The target is polyribonucleotide nucleotidyltransferase from Lachnospiraceae, possibly a single domain of it.

Target sequence: MMDKAVEYIKTIVTDYQEGQIFQGIVVSIKEFGAFIEFAPGKEGMVHISKIARERINRVEDVLTLGDKVTVVCLGKDKMGRMSFSMKDVAQK

Starting nanobody, numbered sequentially along the chain: DVQLVESGGGLVQPGGSLRLSCAASESDIANVFMAWYRQGPGEQRELVAVIKSGDRTNYADSVKGRFTISRDNAKNMVYLLMSNLRPEDTAVYYCNRFLSLPWGQGTQVTVSS

Computed backbone of the complex, before any changes:
């Protein structure tokens, strides 16, 4: 019990860092990429160029709303959004 | 590492059908994104179809409605059923995990009169 409370507090105060891997759910699809909810109330964006290693023409060629995906954090973009990659981590 | 062996290609007339097979060595493919890709002469390899968690599927626009990806977890197999084939579908077809390891040899599909 105490260990879980400490981990919860760490999660609240810990900034998310480059290289962290999350399991998330696709919550929005745009022409340029997809938004992934990786924790309650927290989203990041995977750019279309980071969805797959091989060429894809549209985000919808691979993703549908509600898909469970694995992402690795690339840091924050110029607008302060969490930036993710799917192509740099195994999809389970 | 997973070894993937593609088969089922051949020569077929336009409008014909083929079923490609991909034999996977790992038993846990049900939880892994699996995909079919193709590479035509002088072309870059492109994604054709993907099967994801819960057997959810997506397709490249050029094959949607004509191709079906599926898998049989008991047999450790992934399939691509190709219908209404067109000459532009001529390519070497590869099966792989979504985040690729070394590519297999692929299986040639040729659609020609």
């Amino acid at each position: 019990m105490m260990d879980k409370a400490v981990e919860y507090i760490k999660t609240i105060v810990t900034d998310y860092q480059e290289g962290q891997i999350f399991q998330g759910i696709v919550v929005s699809i745009k022409e340029f990429g997809a938004f992934i909810e990786f924790a309650p109330g927290k989203e990041g964006m995977v750019h279309i160029s980071k969805i797959a290693r091989e060429r894809i023409n549209r985000v919808e060629d691979v993703l549908t709303l509600g898909d469970k995906v694995t992402v690795v954090c690339l840091g924050k973009d110029k607008m302060g959004r969490m930036s993710f990659s799917m192509k740099d981590v195994a999809q389970k | 590492d997973v070894q993937l062996v593609e088969s089922g290609g051949g020569l077929v007339q336009p409008g014909g059908s083929l079923r490609l097979s991909c034999a996977a060595s790992e038993s846990d493919i049900a939880n892994v994104f699996m995909a079919w890709y193709r590479q035509g002469p002088g072309e870059q390899r492109e994604l054709v179809a993907v099967i994801k968690s819960g057997d959810r599927t997506n397709y490249a626009d050029s094959v949607k409605g004509r191709f079906t990806i599926s898998r049989d977890n008991a047999k450790n197999m992934v399939y691509l059923l190709m219908s209404n084939l067109r000459p532009e579908d001529t390519a070497v077809y590869y099966c792989n995990r979504f985040l690729s390891l070394p590519w297999g040899q692929g299986t040639q599909v040729t659609v020609s009169s």

Every structure and binding outcome here is computed, and none has been measured.

We begin with N58V/S100N. The binder's N58, in CDR2, hydrogen-bonds to target T64 and the backbone of E60 and L63, while S100 in CDR3 grazes target R53. The mutant is a far poorer predicted binder, with no reliable pose. Valine's side chain cannot hydrogen-bond, a likely cause, though S100N may contribute.

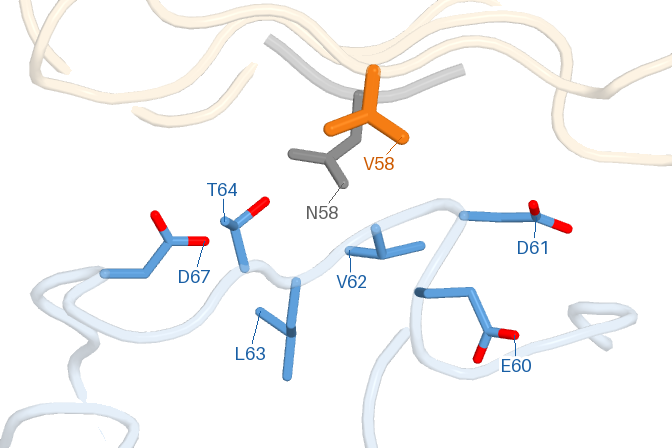
N58V beside target E60, L63 and T64, with the old side chain gray, the new one orange and target residues blue. Here and below, any dashes link polar atoms that lie close in one sampled model; the text counts only contacts that most of the models share.

K52E/N58S alters that asparagine and CDR2's K52, which forms a salt bridge with target D67 and a hydrogen bond to the V62 backbone. The pair is computed to be strongly unfavorable. No convincing complex emerges: glutamate may repel D67, and serine may be too short to replace asparagine.

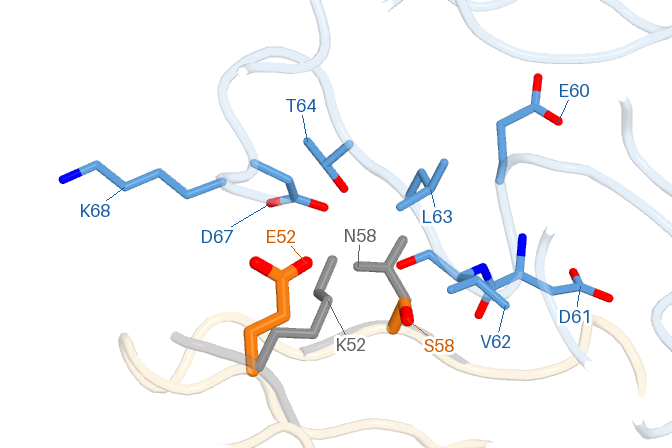
K52E/N58S laid onto the earlier pose, near target V62, T64 and D67.

K52I/L99Q replaces the same lysine and CDR3's L99, which rests against target V89 and A90. By the model, this mutant is much less likely to bind. Its placement is uncertain, but losing the salt bridge is a plausible cause.

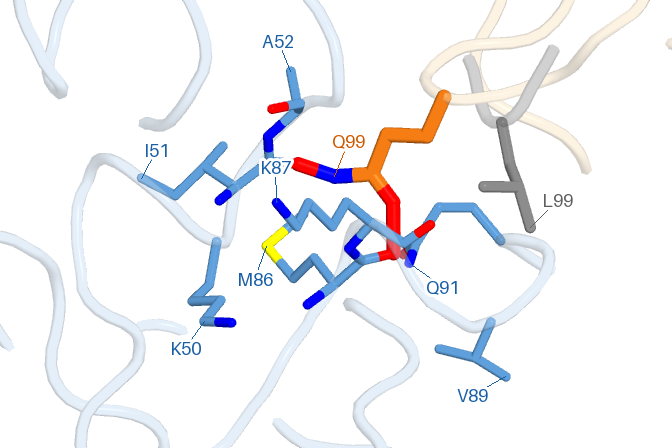
L99Q near target A52, K87 and V89.

F33D changes a CDR1 residue that lies against target Q91 and shares a backbone hydrogen bond with it. The mutation is predicted to be severely damaging, leaving no dependable pose. Aspartate offers the same backbone, so the problem is probably trading an aromatic ring for a small charged group.

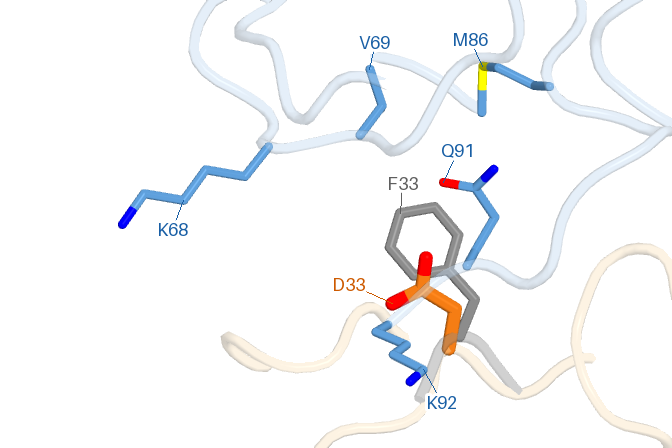
F33D laid onto the earlier pose, near target V69, M86 and Q91.

N31S/F33H puts histidine at that site and changes the binder's N31, which only brushes target K92. The result is a much poorer predicted binder without a settled pose. Histidine may be too small and polar, though N31S cannot be excluded.

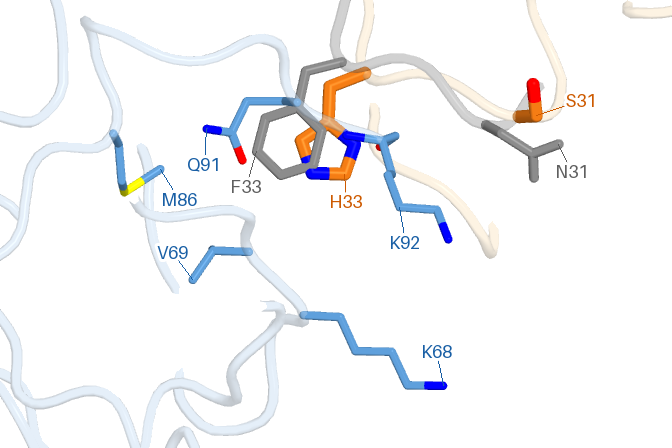
N31S/F33H with target M86, Q91 and K92.

Y59R/L99Q changes CDR2's Y59, loosely adjacent to target R58, E60 and D61, and the leucine against target V89 and A90. This is computed to be favorable and becomes the working design. R59 stays peripheral, whereas Q99 contacts target A52, R53 and K87 and hydrogen-bonds to the R53 backbone. An amide seems to suit this site, which casts suspicion on K52I in the earlier pair.

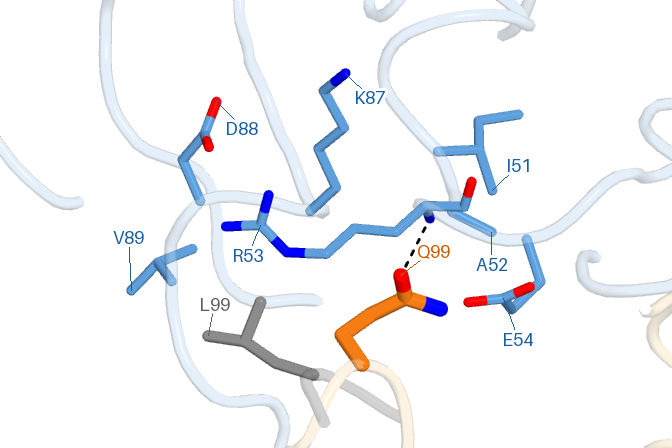
L99Q among target A52, R53 and K87.

R59Y restores tyrosine at that lightly touching position. Predicted binding is essentially unchanged, and the working design keeps R59. Tyrosine also makes little contact, so L99Q appears to account for the preceding gain.

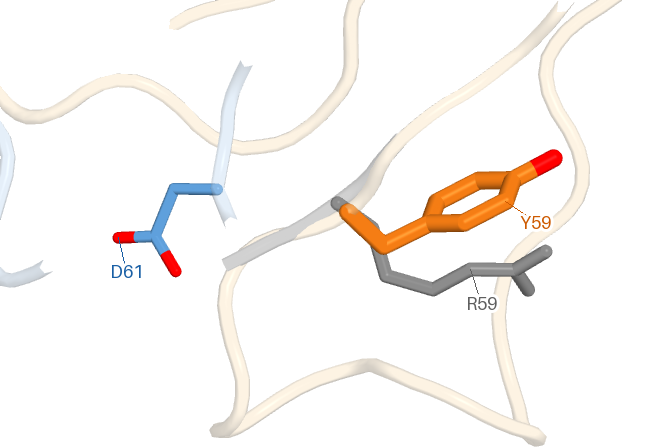
R59Y beside target D61.

F33W enlarges the ring that now lies against target Q91 and K92. The mutation is predicted to be advantageous and is carried forward. W33 retains those contacts and the backbone hydrogen bond, and reaches target L63, V69 and M86. Covering this hydrophobic patch probably outweighs a lost contact between binder V50 and target V62.

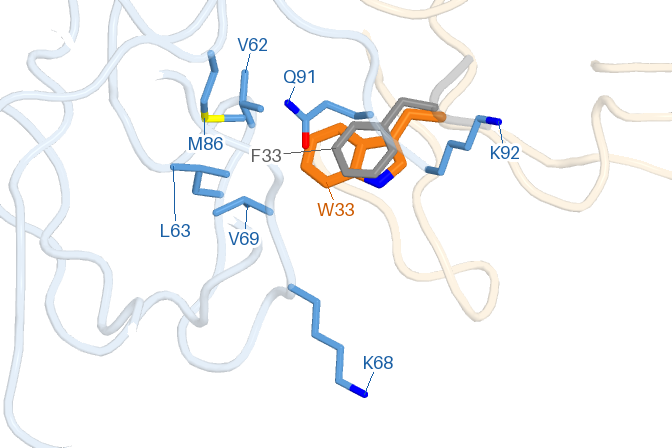
F33W among target L63, V69, M86 and Q91.

R59Y/L101E pairs the peripheral reversion with a mutation at CDR3's L101, which has no lasting target contact. Both together are predicted to be tolerated, without gain, and neither is kept. E101 is also unengaged, which may explain why its charge matters little.

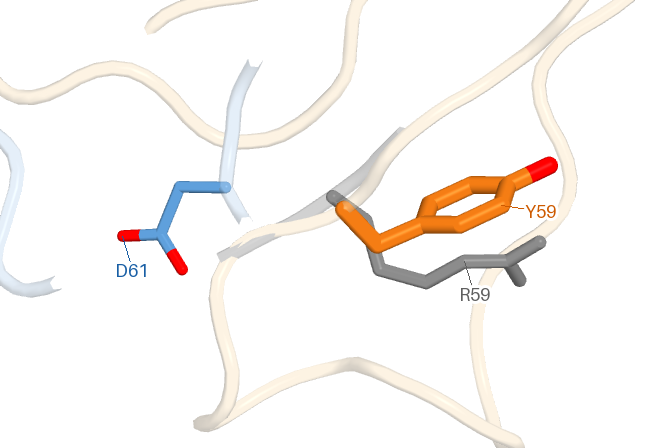
R59Y next to target D61.

N31W replaces the CDR1 asparagine that skims target K92. By the model, binding is about equally likely, so N31 stays. Tryptophan also only skims K92, suggesting that the extra bulk finds no surface to cover.

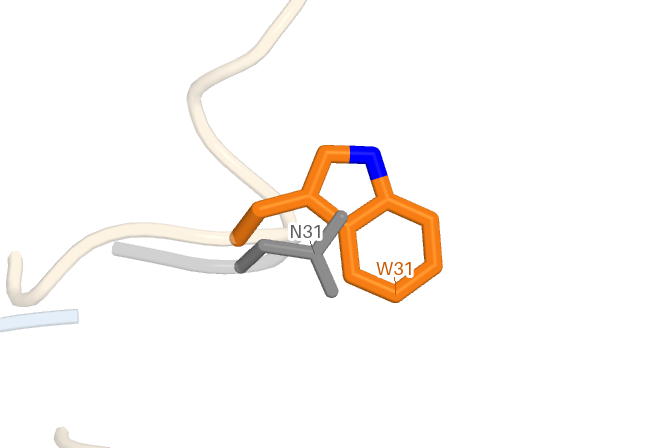
N31W, with no target residue close enough to draw.

N58F/F98I changes the hydrogen-bonding CDR2 asparagine and CDR3's F98, which sits against target A52, V62 and Q91. The combination is computed to be highly unfavorable, and no reliable pose remains. Phenylalanine cannot reproduce the asparagine's bonds, and isoleucine may fill the ring's space poorly; either could be responsible.

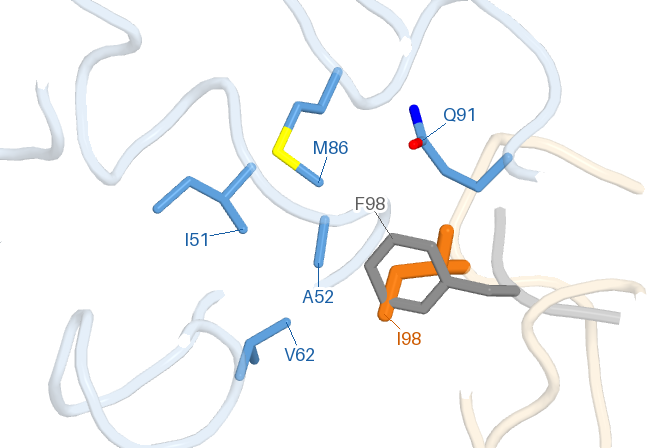
F98I near target A52, V62 and Q91.

R56F/F98R replaces that same ring and CDR2's R56, another salt-bridge partner of target D67. This mutant is a far poorer predicted binder. F56 makes no lasting contact, and R98 trades the ring's packing for a hydrogen bond to the target I51 backbone. Binder Q99 gains a bond to target V89 but loses those to I51 and R53, so the disruption appears to spread beyond the mutated residues.

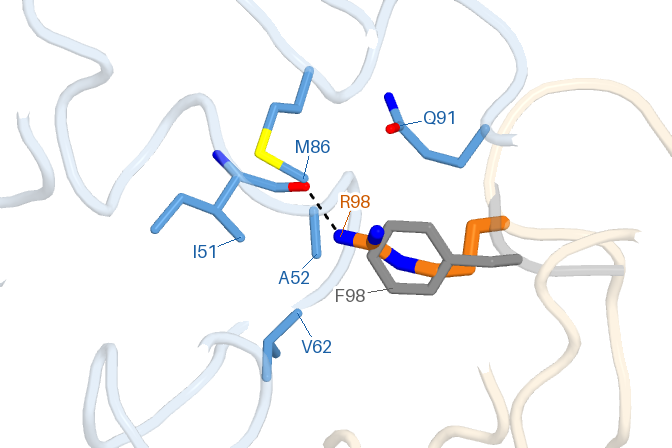
F98R near target I51, A52 and V62.

V32P/Q99N changes CDR1's V32, marginally touching target Q91 and K92, and Q99, which currently contacts target A52 and bonds to the backbone of I51 and R53. The mutant is more likely to bind, by the model, and becomes the working design. N99 keeps those interactions, engages R53 further and adds a hydrogen bond to the target M86 backbone. The shorter amide probably fits better, although P32, still marginal, might help by stiffening its loop.

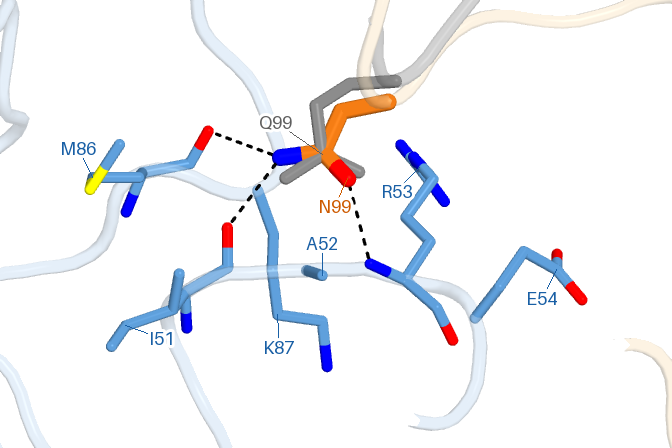
Q99N among target I51, R53 and M86.

F98I/N99Q replaces the ring against target A52, V62 and Q91 and lengthens that backbone-binding amide again. The pair is predicted to be damaging. I98 gains a backbone hydrogen bond with target R53 but loses V62, while Q99 rests against target K87 and A90 without the asparagine's bonds. Either loss could explain the decline.

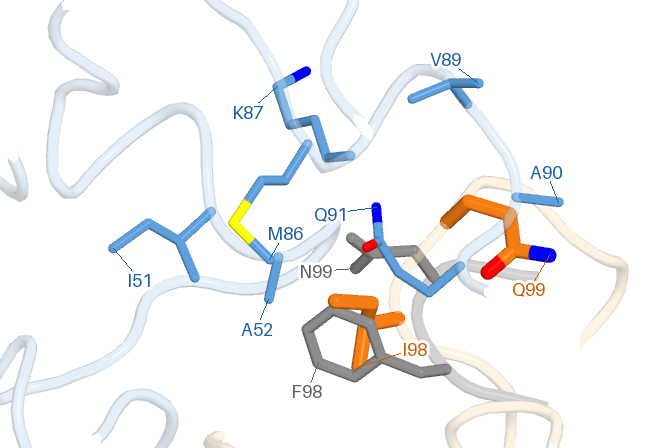
F98I/N99Q with target A52, K87, A90 and Q91.

W33K/S53W changes the tryptophan on the hydrophobic patch and CDR2's S53, which hydrogen-bonds to the target K92 backbone. The model makes this mutant far less likely to bind. K33 bonds to target Q91 and the K68 backbone but leaves L63, V69 and M86, and W53 hardly reaches K68. The new polar contacts apparently cannot make up for these losses.

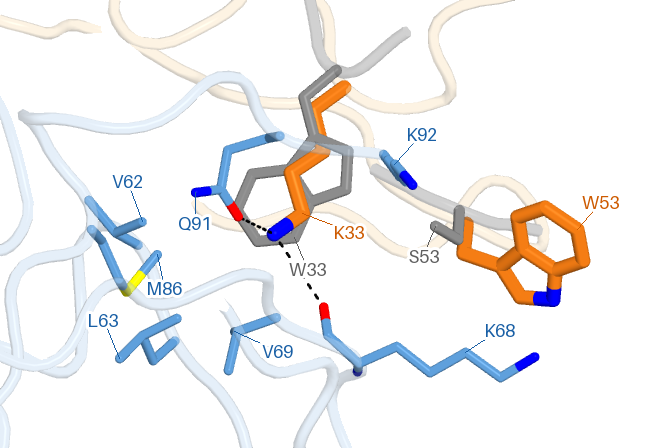
W33K/S53W near target L63, K68, V69 and M86.

S53D alone replaces the serine bonded to target K92. It is predicted to be tolerated, with no advantage, so serine stays. D53 loses the bond and just brushes target K68. That bond seems dispensable, pointing to W33K as the likelier problem in the previous mutant.

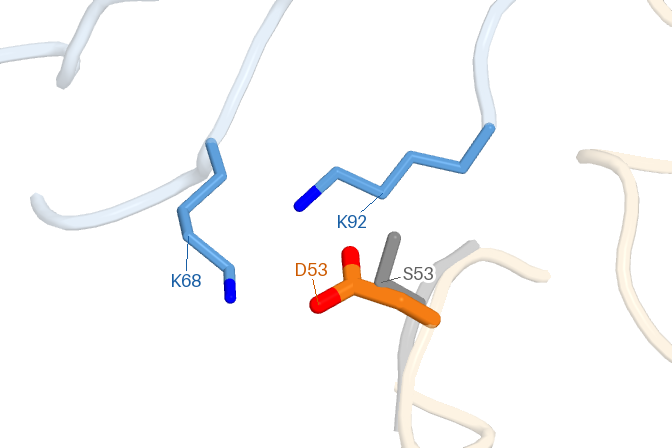
S53D beside target K68 and K92.

W33L/R59Y replaces the patch-covering tryptophan and the peripheral arginine. The computed effect is strongly unfavorable. L33 contacts only target Q91, and Y59 remains marginal. Since R59Y was neutral earlier, leucine is the probable cause: it is hydrophobic but seemingly too small to span the patch.

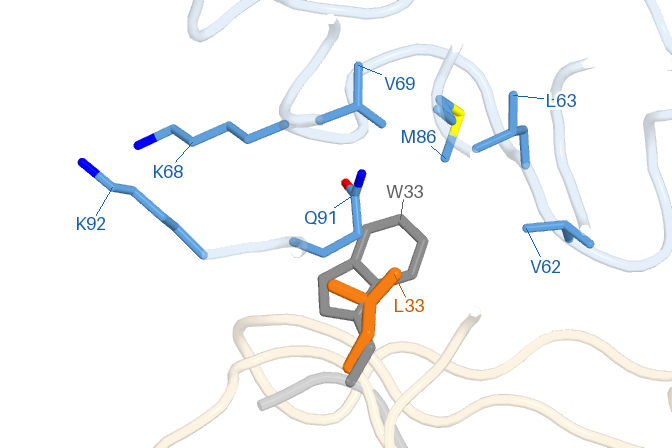
W33L near target L63, V69, M86 and Q91.

K52R/R56G alters both salt-bridge partners of target D67, which also bond to the target backbone at V62 and L65, respectively. The mutant is a poorer predicted binder and is not kept. R52 reproduces the lysine's contacts, while G56 has no lasting ones. Losing R56 is therefore the likelier cause, perhaps compounded by glycine's flexibility.

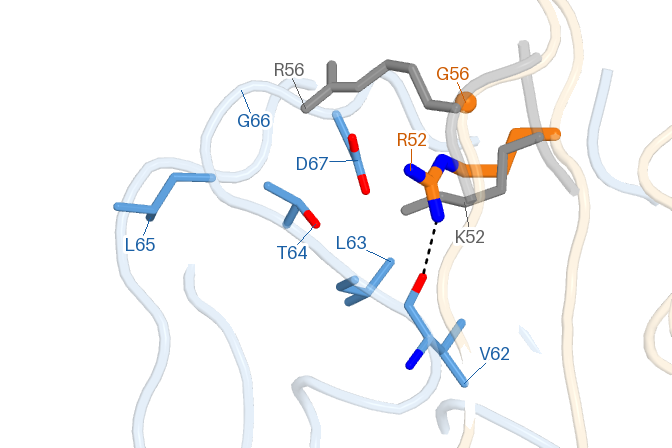
K52R/R56G near target V62, L65 and D67.

The best design overall carries V32P/F33W/Y59R/L99N and is a far better predicted binder than the start, with a confidently modelled interface.

Final sequence: DVQLVESGGGLVQPGGSLRLSCAASESDIANPWMAWYRQGPGEQRELVAVIKSGDRTNRADSVKGRFTISRDNAKNMVYLLMSNLRPEDTAVYYCNRFNSLPWGQGTQVTVSS

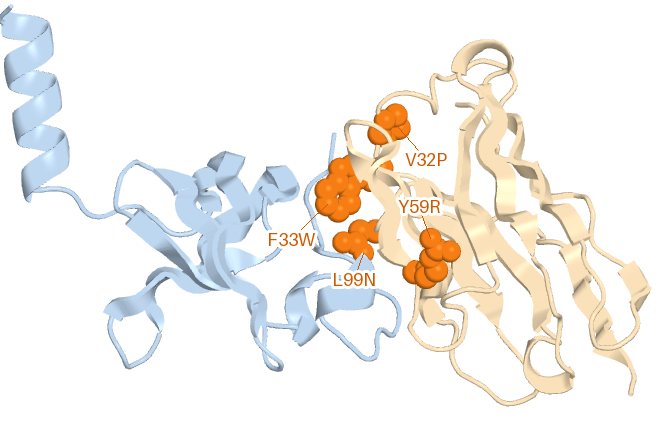
The final complex, with the target pale blue, the binder pale orange and the V32P/F33W/Y59R/L99N side chains as orange spheres.

Against this target, the predictions favor a large aromatic at binder position 33, where tryptophan covers target L63, V69 and M86. At 99 they favor an amide, probably asparagine, that can hydrogen-bond to the target backbone at I51, R53 and M86.

They also favor keeping positive side chains at binder 52 and 56 beside target D67, asparagine at 58 along target E60 to T64, and phenylalanine at 98 against target A52, V62 and Q91, though this evidence comes from paired mutations. In the final model, the binder's framework residues R45, E46 and D61 add salt bridges to target E54, R55 and R58, respectively, but their importance is untested.

Binder positions 31, 53, 59 and 101 each accept some change with little predicted effect. The changes to avoid, by the model, are smaller or charged residues at 33, removal of CDR2's positive charges or N58, and loss of the ring at 98.